Student: What is the target?

Tutor: The TUDOR domain-containing hypervirulence associated protein from Hymenoscyphus, or possibly one domain of it. The site combines loops with short stretches of strand.

Student: The target sequence is: MTRDEHQRKVEENEEERGGTVKKGEPSRFKPGATVYFDPGGNSALEGPYLISTVPSAKNYVLCDPTDHSVIKNGEVIRESKLVKG

The starting design, a 92-residue minibinder, is: QKLKDLGFTIDIKETEDEYGPIIEFKLNSKEGITIAIYYYINLKTLYYYGVYDKNGNPIYLDQSYLEKKYGLNLDKLSKMTADELKKFFKLQ

In silico complex, binder last:
């Protein structure tokens, strides 16, 4: 996947999801939802992961979908870094 | 009264964020598991929760497990009003 294709794909995903998300909702994802992590830049999406907890609006802790172990040492991940799986 | 029979203690805390006032229900089991449920008063809905082990570490327990192990029906809770939730968790 080229850089242009990755960026366009990410933009298309955000548009599709943004078109259905109502203004003012605290979070898009609930525990158990499947997501991919976008590290930014030219890096490929990482995942799939599950949402483990939602400690505050638009903030998440992720876990491995197979063994449910917390990933990234429990780092809290902002919603803007997540793509729906 | 399934929560009472399972030995949960329930702490209720009110706070707020940019989306408005929140009621937080913390359910503490005898086994040391904490289940945190957040209710946004103005949105009249439950949006978030977390489960934490006895050391405070976040863990993932799926909805089926919470229903089987603790009798927590998250779909039912998510449809309750603030008053219904407070009454539900205060029942002995």
């Amino acid at each position: 996947m080229t850089r242009d294709e990755h960026q366009r794909k990410v933009e298309e995903n955000e548009e599709e999801r943004g078109g259905t998300v109502k203004k003012g909702e605290p979070s898009r994802f609930k525990p158990g939802a499947t997501v991919y992590f976008d590290p930014g830049g030219n890096s490929a999406l990482e995942g799939p992961y599950l949402i483990s907890t939602v400690p505050s609006a638009k903030n998440y802790v992720l876990c491995d979908p197979t063994d449910h172990s917390v990933i990234k040492n429990g780092e809290v991940i902002r919603e803007s870094k997540l793509v729906k799986g | 009264q399934k929560l009472k029979d399972l030995g949960f203690t329930i702490d209720i805390k009110e706070t707020e964020d940019e989306y408005g006032p929140i009621i937080e229900f913390k359910l503490n089991s005898k086994e040391g598991i904490t289940i945190a449920i957040y209710y946004y008063i103005n949105l009249k809905t439950l949006y978030y929760y977390g489960v934490y082990d006895k050391n405070g570490n976040p863990i993932y327990l799926d909805q089926s497990y919470l229903e089987k192990k603790y009798g927590l029906n998250l779909d039912k809770l998510s449809k309750m009003t603030a008053d219904e939730l407070k009454k539900f968790f205060k029942l002995q």

Where do they meet?

Tutor: Mainly along target residues G24 to G32 and L50 to A57, with C63 and H68 alongside. All structures and binding effects here are computed, and none is measured in a laboratory.

Student: Does the binder swap Y60->H enhance binding?

Tutor: No, predicted binding is greatly diminished. Y60, in a binder loop, lies against target P31, G32, S52, C63 and H68. With histidine, no reliable complex emerges, perhaps because a smaller, more polar ring covers that patch poorly.

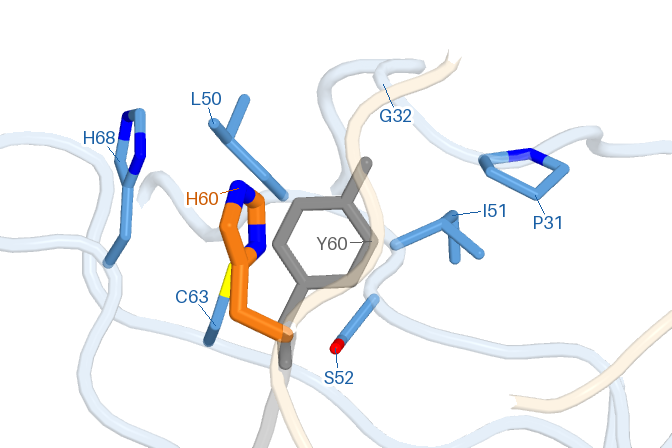
Y60->H near target P31, G32, C63 and H68, with the old side chain gray, the new one orange and target residues blue. In every panel, a dashed line is a polar contact in that particular model; a bond that most other predictions lack is treated as absent in the text.

Student: I'm worried Y49->A might wreck binding. Should I be?

Tutor: No, it is predicted to enhance it, making this the current lead. Position 49, on the binder's fourth strand, loses its contact with target P31 but keeps its backbone hydrogen bond to V54's backbone. Binder Y52 gains target T53, while Y60 leaves C63. The backbone pairing seems to matter more than the ring.

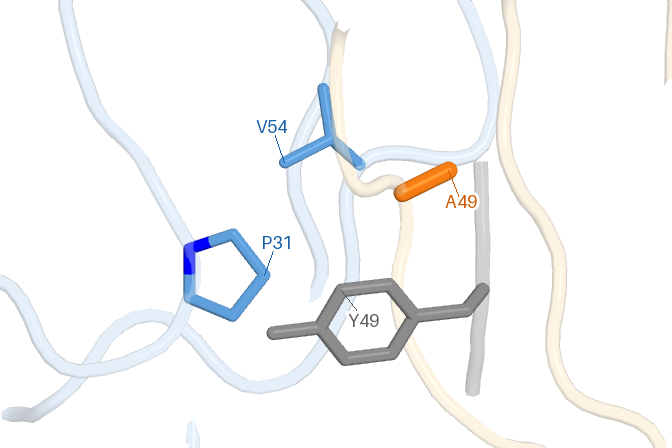
Y49->A beside target P31 and V54.

Student: Up, down or flat: how does Y47->W affect binding?

Tutor: Down, in the prediction. On that same strand, tyrosine touches target P26, and the larger tryptophan also reaches S27 and K30. The added contact doesn't explain the drop.

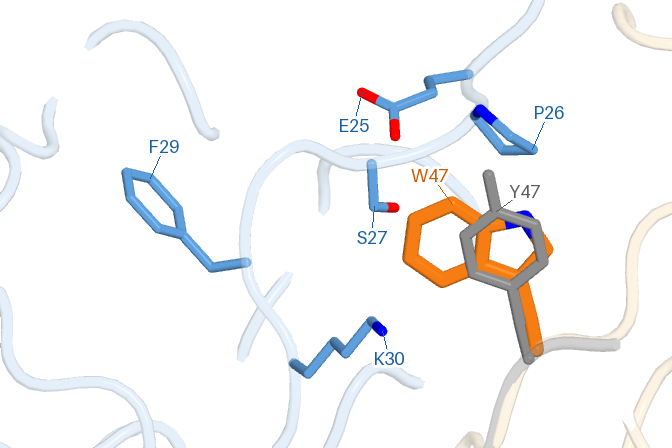
Y47->W beside target P26, S27 and K30.

Student: L43->Y/Y60->F: good idea or bad idea for binding?

Tutor: Bad idea; modelled binding drops. Binder loop residue 43 keeps target P26, adds E25 and hydrogen-bonds to G24's backbone. F60 keeps P31, G32 and H68 and picks up C63. This round can't separate the two swaps.

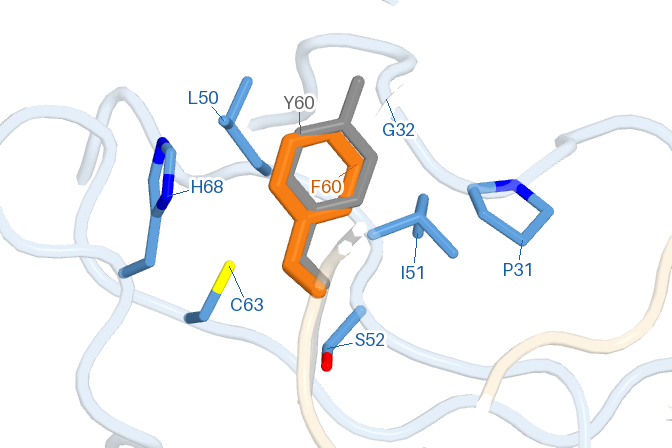
Y60->F near target P31, G32, C63 and H68.

Student: Following L43->Y alone, how does the binder compare with the current lead?

Tutor: It is predicted to bind worse, so this swap is enough to hurt. Tyrosine again hydrogen-bonds to target G24 and spreads across G24 to P26, where leucine touches only P26. Possibly the loop accommodates the bulkier ring poorly.

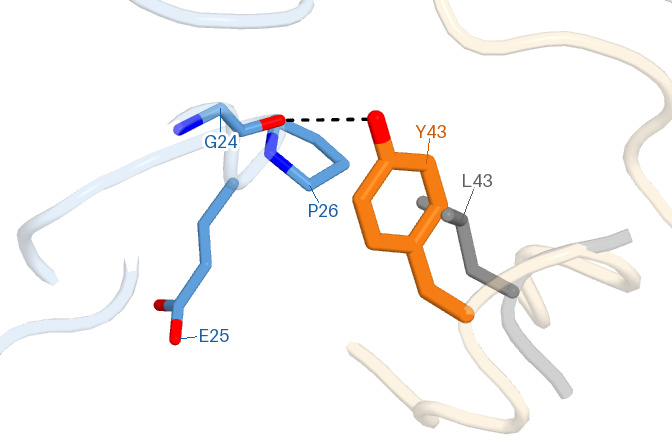
L43->Y beside target G24, E25 and P26.

Student: Is binding enhanced by Y19->V/P58->T?

Tutor: No, it is expected to fall sharply, with no dependable placement of the binder. In the current lead, these binder loop residues touch separate areas: Y19 meets target G24 to P26 and A57, and P58 meets T53 and V61. Either swap could be responsible.

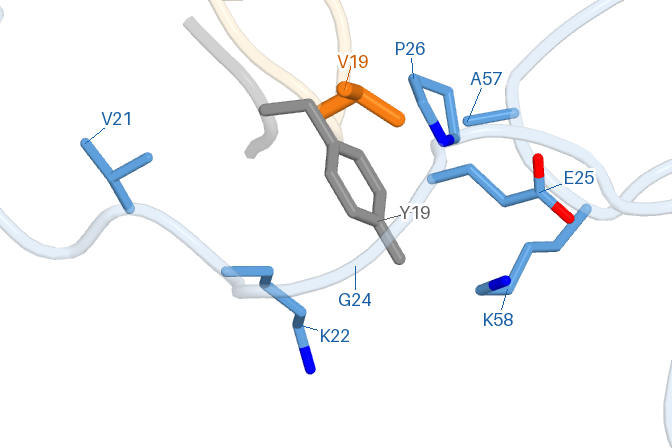
Y19->V near target G24, E25, P26 and A57, with the variant laid onto the earlier design's pose.

Student: Should I worry about Y47->W/L61->A?

Tutor: No, predicted binding improves, and both swaps enter the current lead. W47 again extends from target P26 to S27 and K30. Binder loop residue 61, previously without a steady contact, now grazes P31, while Y60 trades P31 for C63. Since tryptophan alone hurts, trimming L61 may let the binder settle in a way that suits it. L61->A isn't tested alone.

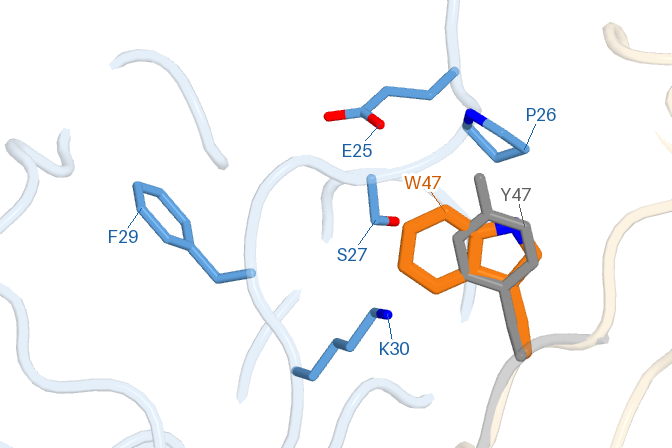
Y47->W beside target P26, S27 and K30.

Student: Up, down or flat for Y40->F/L43->P?

Tutor: Far down in the model, which finds no convincing complex. Y40, on the binder's third strand, and L43 both rest on target P26. Losing the hydroxyl or constraining the loop with proline could each upset that arrangement.

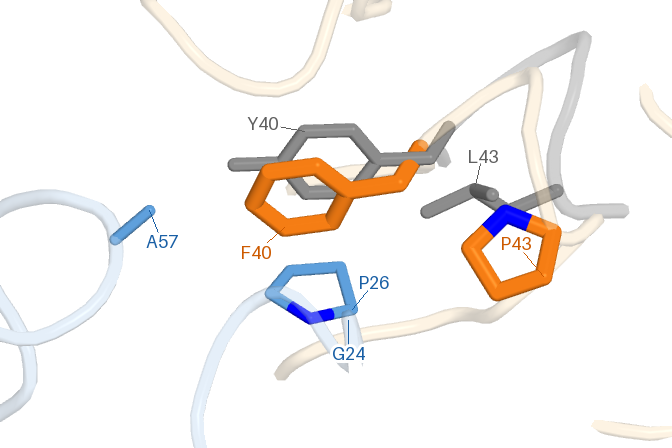
Y40->F/L43->P near target G24, P26 and A57.

Student: Is Y60->F by itself a good or bad idea?

Tutor: Neither, really. Predicted binding holds steady, and the current lead keeps tyrosine. Both rings touch target G32, L50, C63 and H68, suggesting that the hydroxyl adds little.

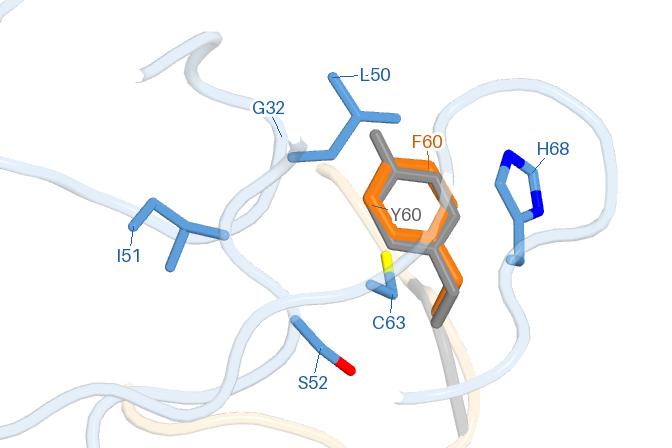
Y60->F among target G32, L50, C63 and H68.

Student: How does D62->R compare with the current lead?

Tutor: It binds far worse in the prediction, and the binder shifts on the target. Both side chains at this loop position only brush target P31 and G32, so direct contacts explain little. Reversing the charge near target K30 might contribute.

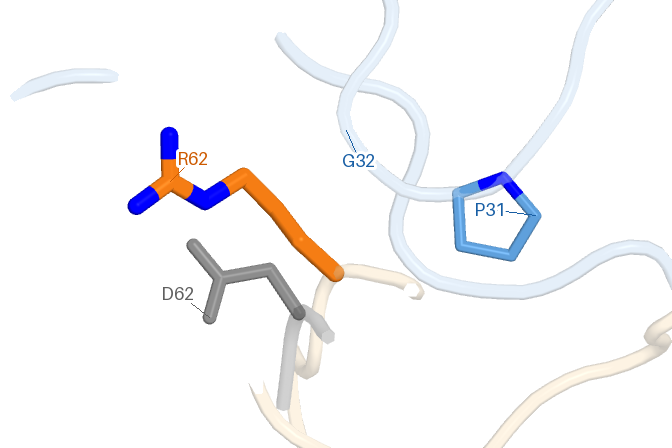
D62->R near target P31 and G32.

Student: Does Y40->D/A49->V/P58->A/Y60->L enhance binding?

Tutor: No, computed binding is much diminished, and the placement becomes uncertain. The original residues meet target P26, V54, T53 and the patch around C63, respectively. Putting a charge beside P26 or removing the ring at 60 could be costly, but no swap can be singled out.

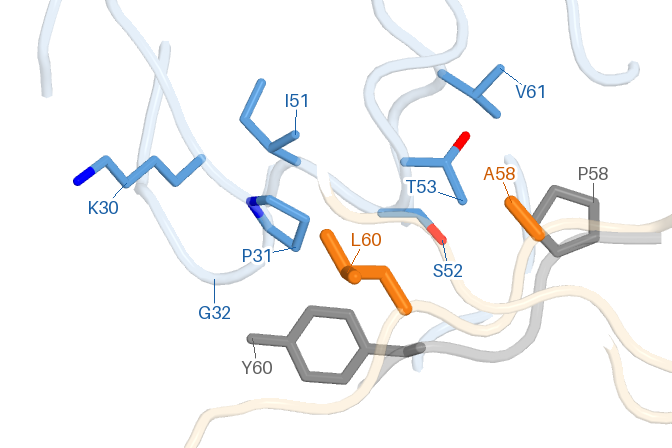
Y60->L and P58->A near target P31, G32, T53 and V61, with the variant laid onto the earlier design's pose.

Student: Could Y48->T wreck binding?

Tutor: Yes, it is predicted to worsen badly. Y48, on the fourth strand, lies against target P31, whereas threonine only skims P31 and V54. Aromatic faces pack well on proline rings, and threonine is probably too short to substitute. New contacts from binder Y19 to target K58 and W47 to V54 don't compensate.

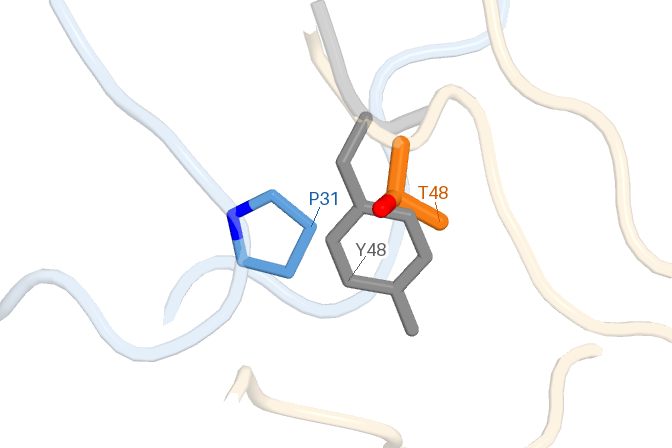
Y48->T beside target P31.

Student: Up, down or flat with A49->R/P58->A?

Tutor: Flat, as modelled, so neither is kept. R49 retains the backbone pairing with target V54, adds another hydrogen bond to that backbone and touches V54 and S56. A58 keeps T53 and exchanges V70 for V61. Position 49 apparently has room for a long side chain, though the two effects could cancel.

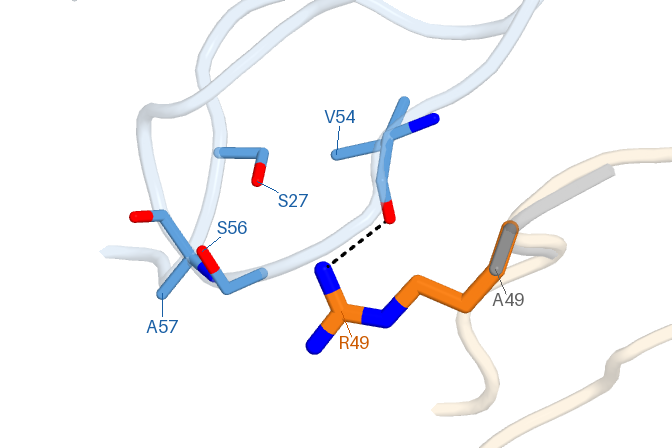
A49->R near target V54 and S56.

Student: Good idea or bad: W47->L/Y48->M/Y52->F/Y60->Q?

Tutor: Bad idea; expected binding drops steeply, leaving no trustworthy complex. The binder gives up the rings facing target P26, P31 and the C63 patch, plus a hydroxyl near T53. Lost aromatic packing is a plausible cause, though the blame can't be divided.

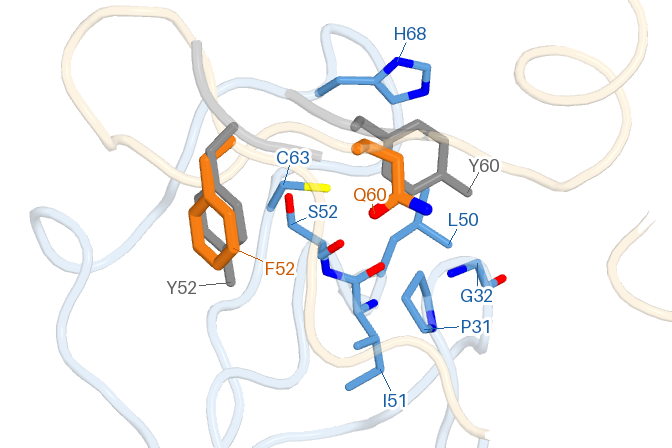
Y60->Q and Y52->F near target G32, S52, C63 and H68, with the variant laid onto the earlier design's pose.

Student: Following K44->E/Y48->F/V51->Q/Y60->F, how does the binder compare?

Tutor: It is predicted to bind better, and all four join the current lead. On the fourth strand, E44 touches target K23, where lysine has no steady contact, and Q51 grazes T53 just as valine does. F48 and F60 preserve their tyrosines' contacts, and binder L43 gains G24. An acid should suit K23 better than another lysine does, but the credit belongs to the set.

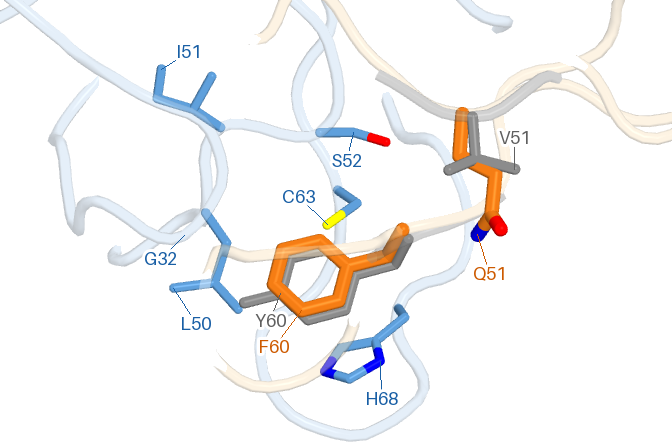
Y60->F and V51->Q near target G32, L50, C63 and H68.

Student: Is binding enhanced by Y19->A?

Tutor: Yes, the prediction improves, and this becomes the current lead. Alanine keeps target P26 but releases A57. Binder D17 now contacts S56 and A57 and hydrogen-bonds to A57's backbone, so removing the ring seems to let the loop approach more closely. The earlier failure of Y19->V/P58->T therefore needn't reflect the missing tyrosine.

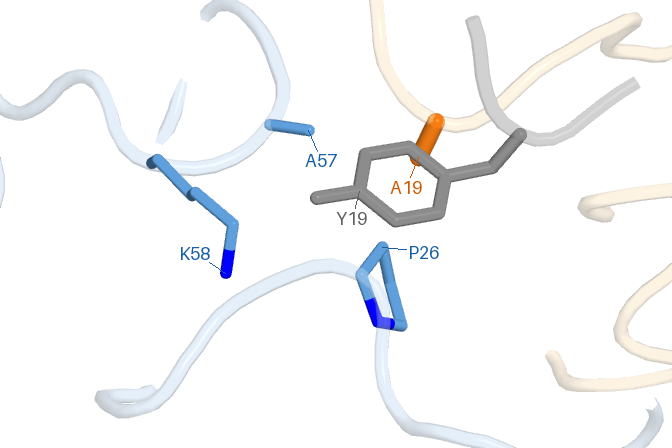
Y19->A near target P26, A57 and K58.

Student: I'm worried about W47->Q/A49->R. Should I be?

Tutor: Yes, binding is predicted to worsen. W47 by now hydrogen-bonds to target E25 and covers E25, P26, S27, F29 and K30; glutamine keeps only P26. R49 maintains the V54 pairing, but binder Y38 loses its hydrogen bond to P55's backbone. Because R49 is tolerated alongside P58->A, the lost tryptophan is the likelier cause, though it isn't isolated.

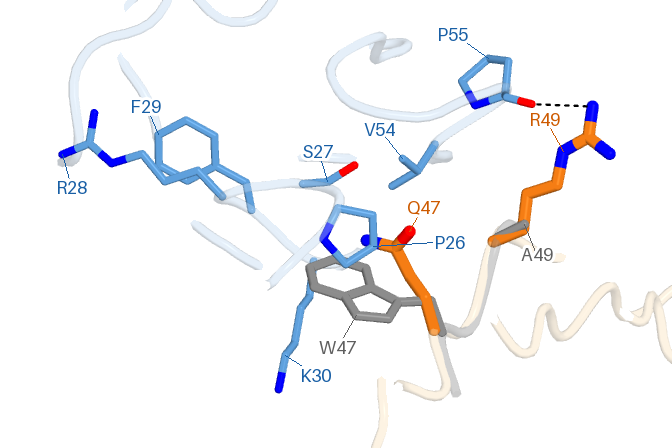
W47->Q/A49->R near target P26, S27, K30 and V54.

Student: Up, down or flat for G50->T?

Tutor: Sharply down in the prediction, with no credible bound arrangement. Binder G50 hardly touches target T53, but it directly follows the residue that pairs with V54. A branched side chain may crowd the two backbones or disturb the binder's own strand.

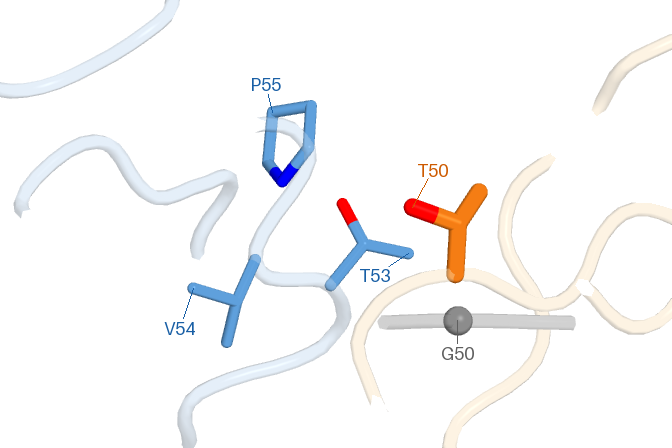
G50->T near target T53, V54 and P55, with the variant laid onto the earlier design's pose.

Student: Which design is best overall?

Tutor: The one carrying Y19->A/K44->E/Y47->W/Y48->F/Y49->A/V51->Q/Y60->F/L61->A. Its predicted binding is far better than the start's, and its interface is modelled with confidence.

Its sequence is: QKLKDLGFTIDIKETEDEAGPIIEFKLNSKEGITIAIYYYINLETLWFAGQYDKNGNPIFADQSYLEKKYGLNLDKLSKMTADELKKFFKLQ

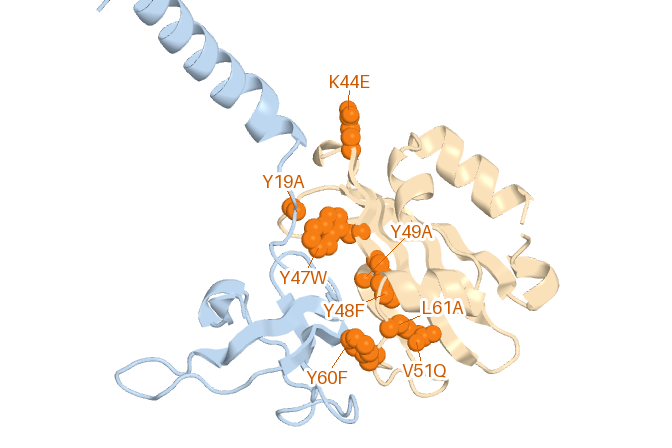
The whole final complex, with the target pale blue, the binder pale orange and side chains that differ from the start as orange spheres.

Student: So what does this target want from a binder?

Tutor: The predictions favor a backbone hydrogen bond from binder position 49 to target V54, with alanine at 49 and glycine at 50, surrounded by aromatic packing. Phenylalanine or tyrosine suits 48, against target P31, and 60, against G32, L50, C63 and H68. Tryptophan at 47 covers the loop around P26, but is favored only with alanine at 61.

Binder Y40, L43 and T45 also enclose P26, while Y52 and P58 rest on T53. Alanine at 19 appears to let D17 reach A57. Further polar contacts join binder Y38 to target P55's backbone and, through a salt bridge, binder E18 to target R78.

The predictions disfavor histidine at 60, threonine at 48 or 50, tyrosine at 43 and arginine at 62. They also caution against choosing a side chain just because it touches more of the target.